The target is a secreted protein from Mycobacterium.

Target sequence: MSGHRKKAMLALAAASLAATLAPNAVAAAEPSWNGQYLVTLSANAKTGTSMAANRPEYPHKANYTFSSRCASDVCIATVVDAPPPKNEFIPRPIEYTWNGTQWVREISWQWDCLLPDGTIEYAPAKSITAYTPGQYGILTGVFHTDIASGTCKGNVDMPVSAKPIVG

Starting binder sequence: MTEEERADALIELIARTPAMRRFFEENYGTDDPDDIRDGLRSAGIKSVDDLRAFLLNLHRLEGLSRADFEELARIVR

A model of the two together, with the target as the first chain:
């Protein structure tokens, strides 16, 4: 009577995953990201290899309106009401491209690294933000940054979410 | 005065500035100096250097304009 549980679990898991995860083109159908969202960047929960990951932070919140459009198998979601940038290194427009599972934005910018002597050292940074759609229209993901050089060289990850605003 | 006491005194001062009131109003719906002070104290700031890094982080992530950051940075020098 031994081994019944393990074999049944493995077979059921394999068969269930294969059968339920391969629907027709409906899952590959047009994604959408439309309406007002509370976007939260949990900078206070950052992690990473950069010394910048250890500095004090505060969560950042913004209300954004997203509008998405698909044409010729390319789907783009744009923030249509973003204010002018407060950090001139962060590009506009704020746009995400659907990759089949996530809305992804990649930017190249400058990281302003505070040095022990109080001066600021600028270094090239590349960030990838990826949002995964989930239940109740909530999207979750990570704002991942690679800092290429200097005292802050390394990475910083910040959790990110977008929650629909009803009204 | 310890570094933490010095940082606390600067937090009291900047909590009353237009720049910090704009940030908290826009992000958290309050410009009350007591709420701002309490919020800043919850951020893990233990030195004046921490406070400078925190203010730069707010600007980096588009919480403060450059002008507002520079005003606050002059206060916390």
């Amino acid at each position: 009577m031994s081994g019944h549980r393990k074999k049944a679990m493995l077979a059921l898991a394999a068969a269930s995953l294969a059968a339920t995860l391969a629907p027709n083109a409906v899952a590959a159908a047009e994604p959408s990201w439309n309406g007002q969202y509370l976007v939260t960047l949990s900078a206070n929960a950052k992690t990473g290899t950069s010394m910048a990951a250890n500095r004090p932070e505060y969560p950042h919140k913004a209300n954004y309106t997203f509008s998405s459009r698909c044409a010729s198998d390319v789907c783009i979601a744009t923030v249509v009401d973003a204010p002018p940038p407060k950090n001139e290194f962060i590009p506009r427009p704020i746009e995400y491209t659907w990759n089949g599972t996530q809305w992804v934005r990649e930017i190249s910018w400058q990281w302003d690294c505070l040095l022990p002597d109080g001066t600021i050292e600028y270094a090239p940074a590349k960030s990838i933000t990826a949002y995964t759609p989930g239940q109740y229209g909530i999207l979750t993901g990570v704002f991942h940054t690679d800092i290429a050089s200097g005292t802050c060289k390394g990475n910083v990850d910040m959790p990110v979410s977008a929650k629909p605003i009803v009204g | 005065m310890t570094e933490e006491e010095r940082a606390d005194a600067l937090i009291e001062l900047i909590a009353r500035t237009p720049a910090m009131r704009r940030f908290f109003e826009e992000n958290y719906g309050t410009d009350d100096p007591d709420d701002i002070r309490d919020g800043l104290r919850s951020a893990g700031i233990k030195s004046v250097d921490d406070l400078r890094a925190f203010l730069l982080n707010l600007h980096r992530l588009e919480g403060l304009s450059r002008a507002d950051f520079e005003e606050l940075a002059r206060i916390v020098r």

All structures here are computer models, and every effect on binding is predicted from their interfaces rather than measured.

## Round 1: positions 56 and 62

Does L56F+E62Q raise binding? It doesn't; predicted binding drops sharply, so the starting design remains the template.

Binder Glu62 forms a salt bridge with target Arg92 and hydrogen bonds to the backbone of target Lys86 and Asn87. Neutral Gln62 only grazes that lysine. Phe56 keeps leucine's contact with target Leu114 but loses Asp112 and Ile120, and the binder shifts. Either swap could be responsible.

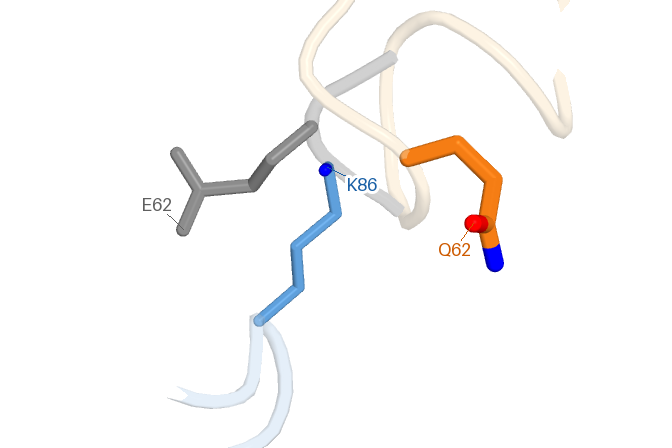
E62Q near target Lys86, with the old binder laid onto the new pose, the old side chain gray, the new orange and target residues blue. Here and below, any dashes link polar atoms that lie close in one sampled model; the text follows the consensus of the predictions, so the two can differ.

## Round 2: positions 26 and 62

How would binding shift if the binder took on E26R+E62D? It would likely weaken greatly, and the template stays.

Arg26 puts a positive charge where glutamate paired with target Lys86, and finds no lasting partner. Asp62 retains its charge but loses glutamate's bonds as the binder moves, suggesting that reach matters too.

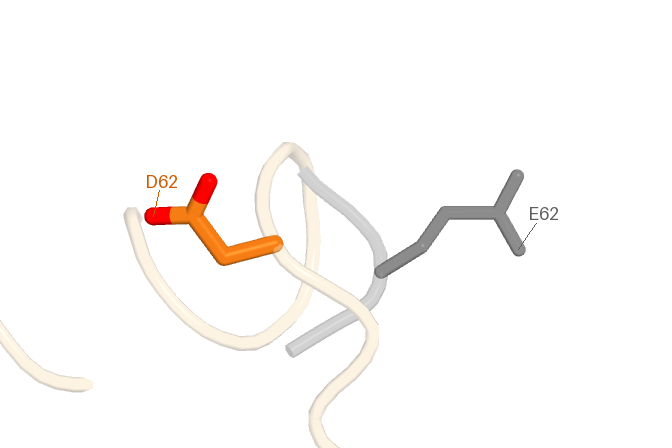
E62D, with the old binder laid onto the new pose and no target residue near enough to draw.

## Round 3: positions 23 and 27

Would F23N+N27W make a stronger or a weaker candidate? Stronger, the model suggests, and it becomes the template.

Both swaps lie in the binder's second helix. Asn23 hydrogen bonds to target Tyr58, where phenylalanine simply rested against it. Trp27 gives up asparagine's bond to the backbone of target Lys61 but lies against Tyr58, His60 and Lys61. Its broad ring plausibly buries more surface, though the credit belongs to the pair.

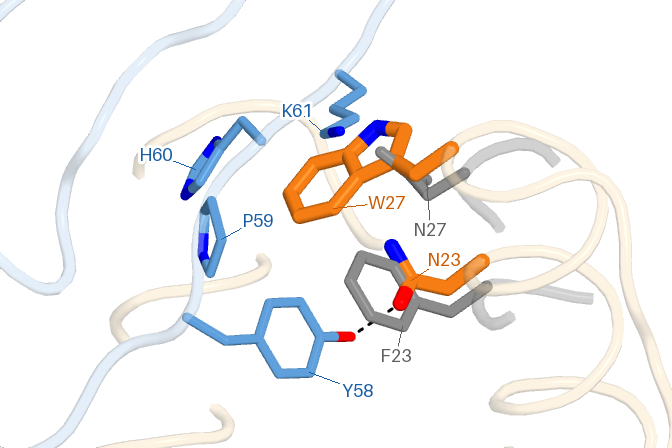
F23N+N27W with target Tyr58, Pro59, His60 and Lys61.

## Round 4: positions 24 and 56

What does F24H+L56A do to affinity? It reduces it steeply, by prediction, and both swaps are dropped.

Binder Phe24 sits against target Tyr58, which the more polar His24 hardly reaches. In the binder's fourth helix, Leu56 covers target Asp112, Leu114 and Ile120, whereas Ala56 just brushes Leu114. Losing nonpolar contact at two sites probably explains the fall.

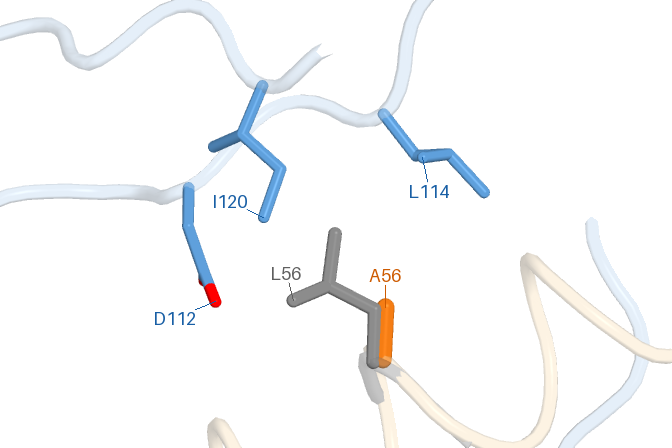
L56A with target Asp112, Leu114 and Ile120.

## Round 5: positions 53 and 61

Does A53Q+L61I improve binding? No, computed binding is much lower, and the template holds.

Gln53 keeps alanine's contact with target Arg55 and adds Leu114, but binder Asp49 loses a backbone hydrogen bond to that arginine. Ile61 meets only target Leu41, where leucine touched His60, Phe143 and Met158. Branching close to the backbone may fit poorly here.

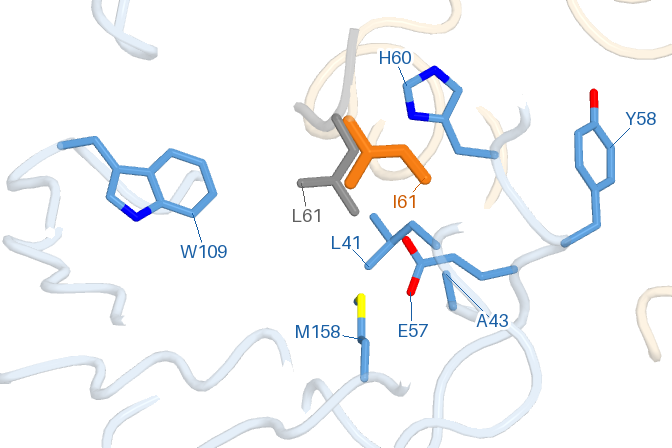
L61I with target residues including Leu41, His60 and Met158.

## Round 6: positions 54 and 56

How would binding respond to F54L+L56N? It would probably weaken a great deal, so neither swap is kept.

Leu54 retains phenylalanine's contacts with target Pro56 and Glu57 but loses Tyr58. Polar Asn56 makes no stable contact, perhaps because it poorly suits target Leu114 and Ile120. The binder repositions, and its Glu26 parts from target Lys86.

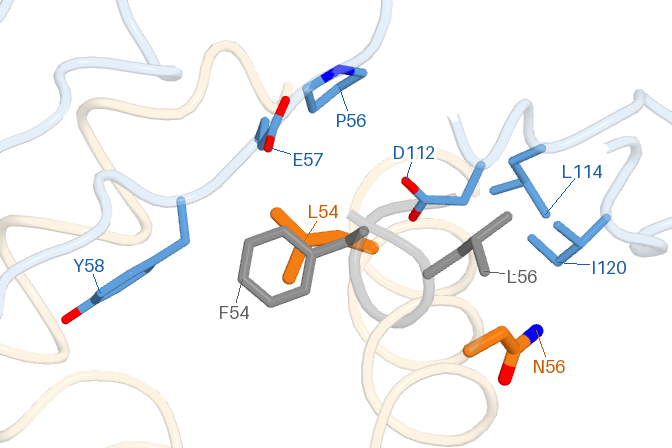
F54L+L56N with target Pro56, Glu57, Tyr58, Asp112, Leu114 and Ile120.

## Round 7: positions 57 and 62

Is N57D+E62F a stronger or a weaker candidate? Far weaker, it seems, although the model cannot place it reliably. The template stays.

Binder Asn57 hydrogen bonds to the backbone of target Pro56 and lies against Glu57. Aspartate lacks the amide donor and might repel that glutamate, while Phe62 cannot form a salt bridge with target Arg92. These reasons rest on the old contacts alone.

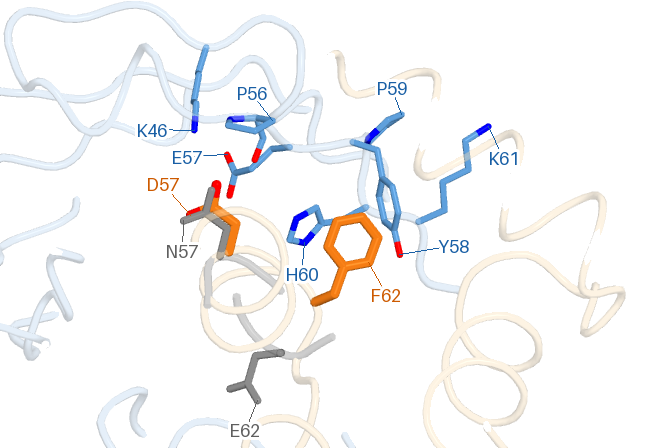
N57D+E62F laid onto the earlier pose, with target residues including Pro56, Glu57 and His60.

## Round 8: positions 28 and 66

What happens to affinity with Y28V+R66I? It is predicted to fall heavily, with no dependable binding pose, and the swaps are discarded.

Binder Tyr28 nestles against target Tyr58 and Lys61 and hydrogen bonds to the Pro59 backbone. Valine has neither its ring nor its hydroxyl. Binder Arg66 only skims the target, making Y28V the likelier cause, though it is not tested alone.

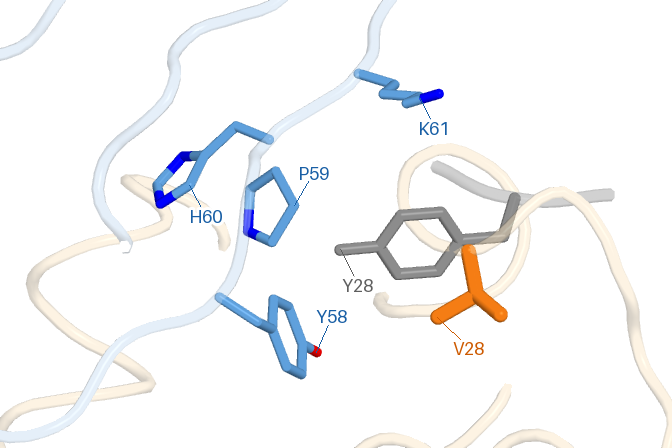
Y28V laid onto the earlier pose, with target Tyr58, Pro59, His60 and Lys61.

## Round 9: positions 57 and 61

Does N57F+L61F raise binding? It doesn't; modelled binding is far lower, leaving the template in place.

Phe57 trades asparagine's hydrogen bond for contact with target Tyr58 and His60. Phe61 touches target Leu41 and His60 but leaves Phe143 and Met158. The binder moves and its Tyr28 loses the bond to target Pro59, so the rings may be too bulky together.

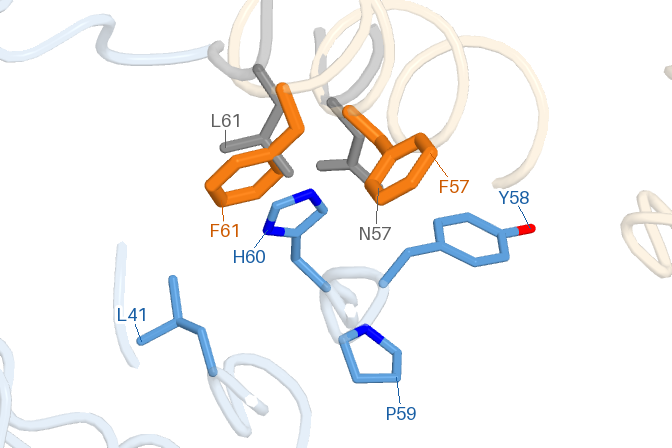
N57F+L61F with target Leu41, Tyr58, Pro59 and His60, the old binder laid onto the new pose.

## Round 10: positions 57 and 61

How would binding change under N57Q+L61V? It would likely weaken markedly, and the template is unchanged.

Gln57 preserves asparagine's contacts and adds a hydrogen bond to target Lys46. Shorter Val61, however, scarcely reaches the target, and binder Glu62 loses its bond to the backbone of target Asn87. The added bond apparently cannot compensate.

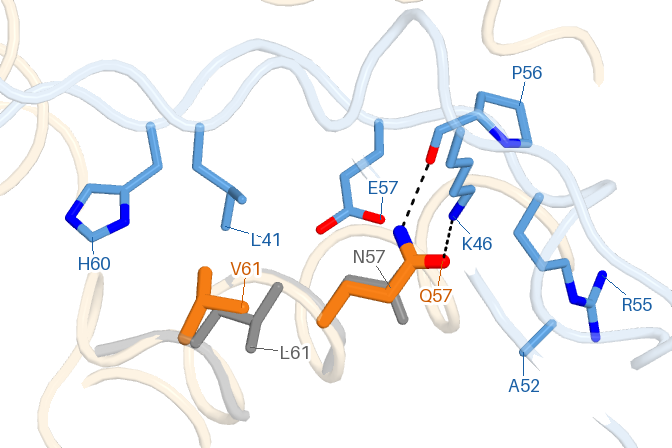
N57Q+L61V with target residues including Lys46, Pro56, Glu57 and His60.

## Round 11: positions 39 and 62

Would G39Y+E62R be stronger or weaker? Much weaker, it appears, though its placement is uncertain. Neither swap carries forward.

Gly39, in the binder's third helix, just grazes target Tyr58, and a tyrosine might crowd that spot. Arg62 reverses the charge that paired with target Arg92, so repulsion is plausible.

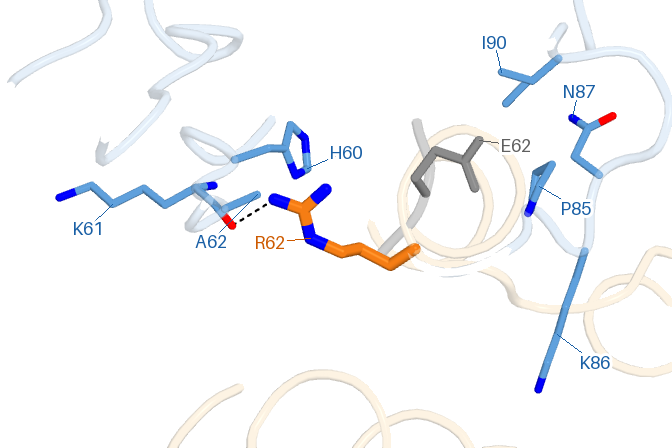
E62R with target residues including Pro85, Lys86, Asn87 and Ile90.

## Round 12: positions 59 and 61

What does H59F+L61Y do to affinity? It greatly reduces the predicted value, so the template stands.

Phe59 rests on target Asn87 as histidine did. Tyr61 keeps target Met158 and gains Leu41, but loses His60 and Phe143. Binder Asn57 also loses its bond to target Pro56, hinting that a larger residue unsettles its neighbours.

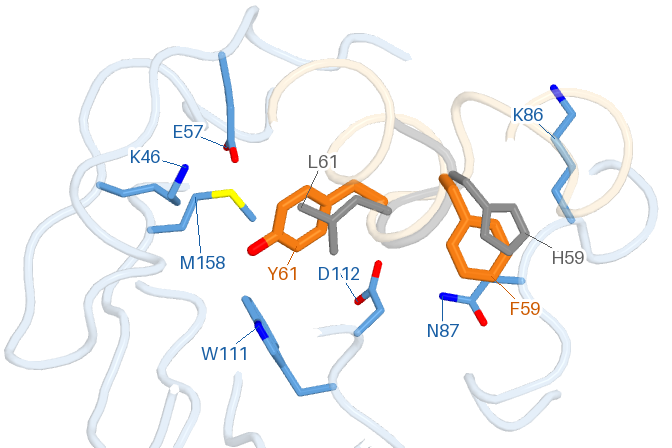
H59F+L61Y with target residues including Asn87, Trp111 and Met158.

## Round 13: positions 56 and 57

Does L56A+N57Y strengthen binding? No, it is expected to bind far less well, and both swaps are set aside.

Ala56 keeps none of leucine's contacts. Tyr57 reaches target Arg55 and Leu114 and hydrogen bonds to Glu57, but drops the bond to Pro56. The binder shifts and loses its salt bridge to target Lys86, so the ring seems a poor replacement for what is removed.

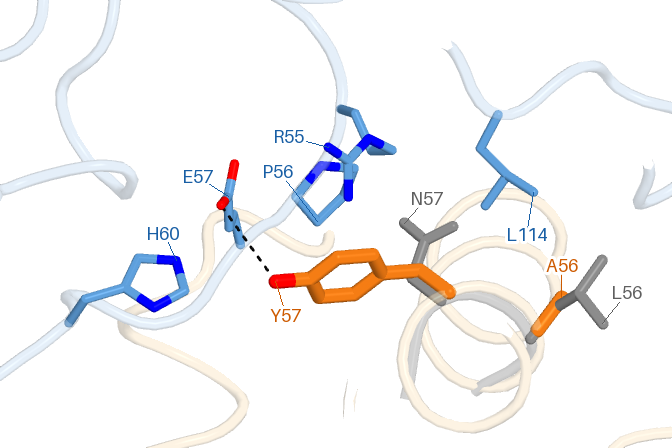
L56A+N57Y with target residues including Arg55, Glu57 and Leu114, the old binder laid onto the new pose.

## Round 14: positions 26 and 56

How would binding shift with E26Y+L56W? It would probably weaken severely, and the template remains.

Tyr26 touches target Lys86 but cannot replace glutamate's salt bridge. Trp56 keeps target Leu114 and Ile120, adds Arg55 and Glu57, and bonds to the Asp112 backbone. Yet the binder moves, its Trp27 leaving target His60 and its Ile45 leaving target Pro56. Local gains may come at the expense of overall fit.

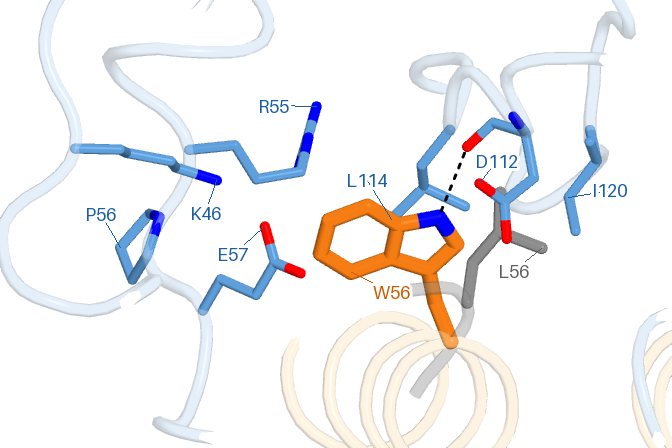
L56W with target residues including Arg55, Glu57, Asp112, Leu114 and Ile120.

## Round 15: positions 54 and 61

Is F54L+L61Q a stronger or a weaker candidate? Stronger, by prediction, and it becomes the template.

Leu54 holds all of phenylalanine's partners this time: target Pro56, Glu57 and Tyr58. Gln61 exchanges leucine's packing for a backbone hydrogen bond with target His60. The contacts do not fully explain the gain, and neither swap is isolated. F54L also appears in round 6, which points to L56N as the trouble there.

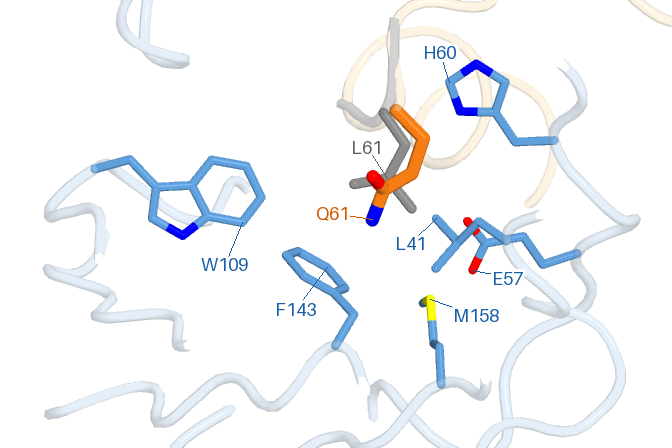
L61Q with target residues including His60, Phe143 and Met158.

## What does this target want from a binder?

The best design carries F23N+N27W+F54L+L61Q. It is predicted to bind far better than the start, with a confidently modelled interface.

Final binder sequence: MTEEERADALIELIARTPAMRRNFEEWYGTDDPDDIRDGLRSAGIKSVDDLRALLLNLHRQEGLSRADFEELARIVR

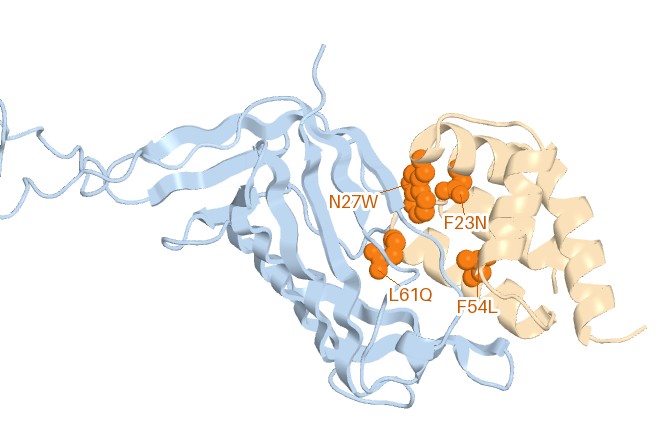
The final complex, with the target pale blue, the binder pale orange and side chains that differ from the start as orange spheres.

The predictions favor surrounding the target's loop from Arg55 to Pro59. Binder Phe24, Trp27, Tyr28, Leu54 and Leu58 supply rings and nonpolar surface around target Tyr58, while the small amides of binder Asn23 and Asn57 bond to target Tyr58 and Pro56 respectively.

They also favor matched charges: binder Glu26 with target Lys86, binder Asp49 and Asp50 with target Arg55, and binder Glu62 with target Arg92. Binder Arg60 pairs with target Asp112 and lies against its Trp109 and Trp111. The unaltered Asp49, Asp50 and Arg60 are supported by contacts alone.

At binder position 56, the models prefer a medium-sized nonpolar leucine against target Leu114 and Ile120. Position 61 need not be hydrophobic: glutamine does well alongside Leu54, while variants with isoleucine, valine or an aromatic ring do poorly.

Since every round pairs two swaps, single-position lessons remain inferences. On that basis, the predictions advise against replacing binder Glu26, Leu56, Asn57 or Glu62, shrinking its Phe24 or Tyr28, and adding bulk that displaces the binder from its existing contacts.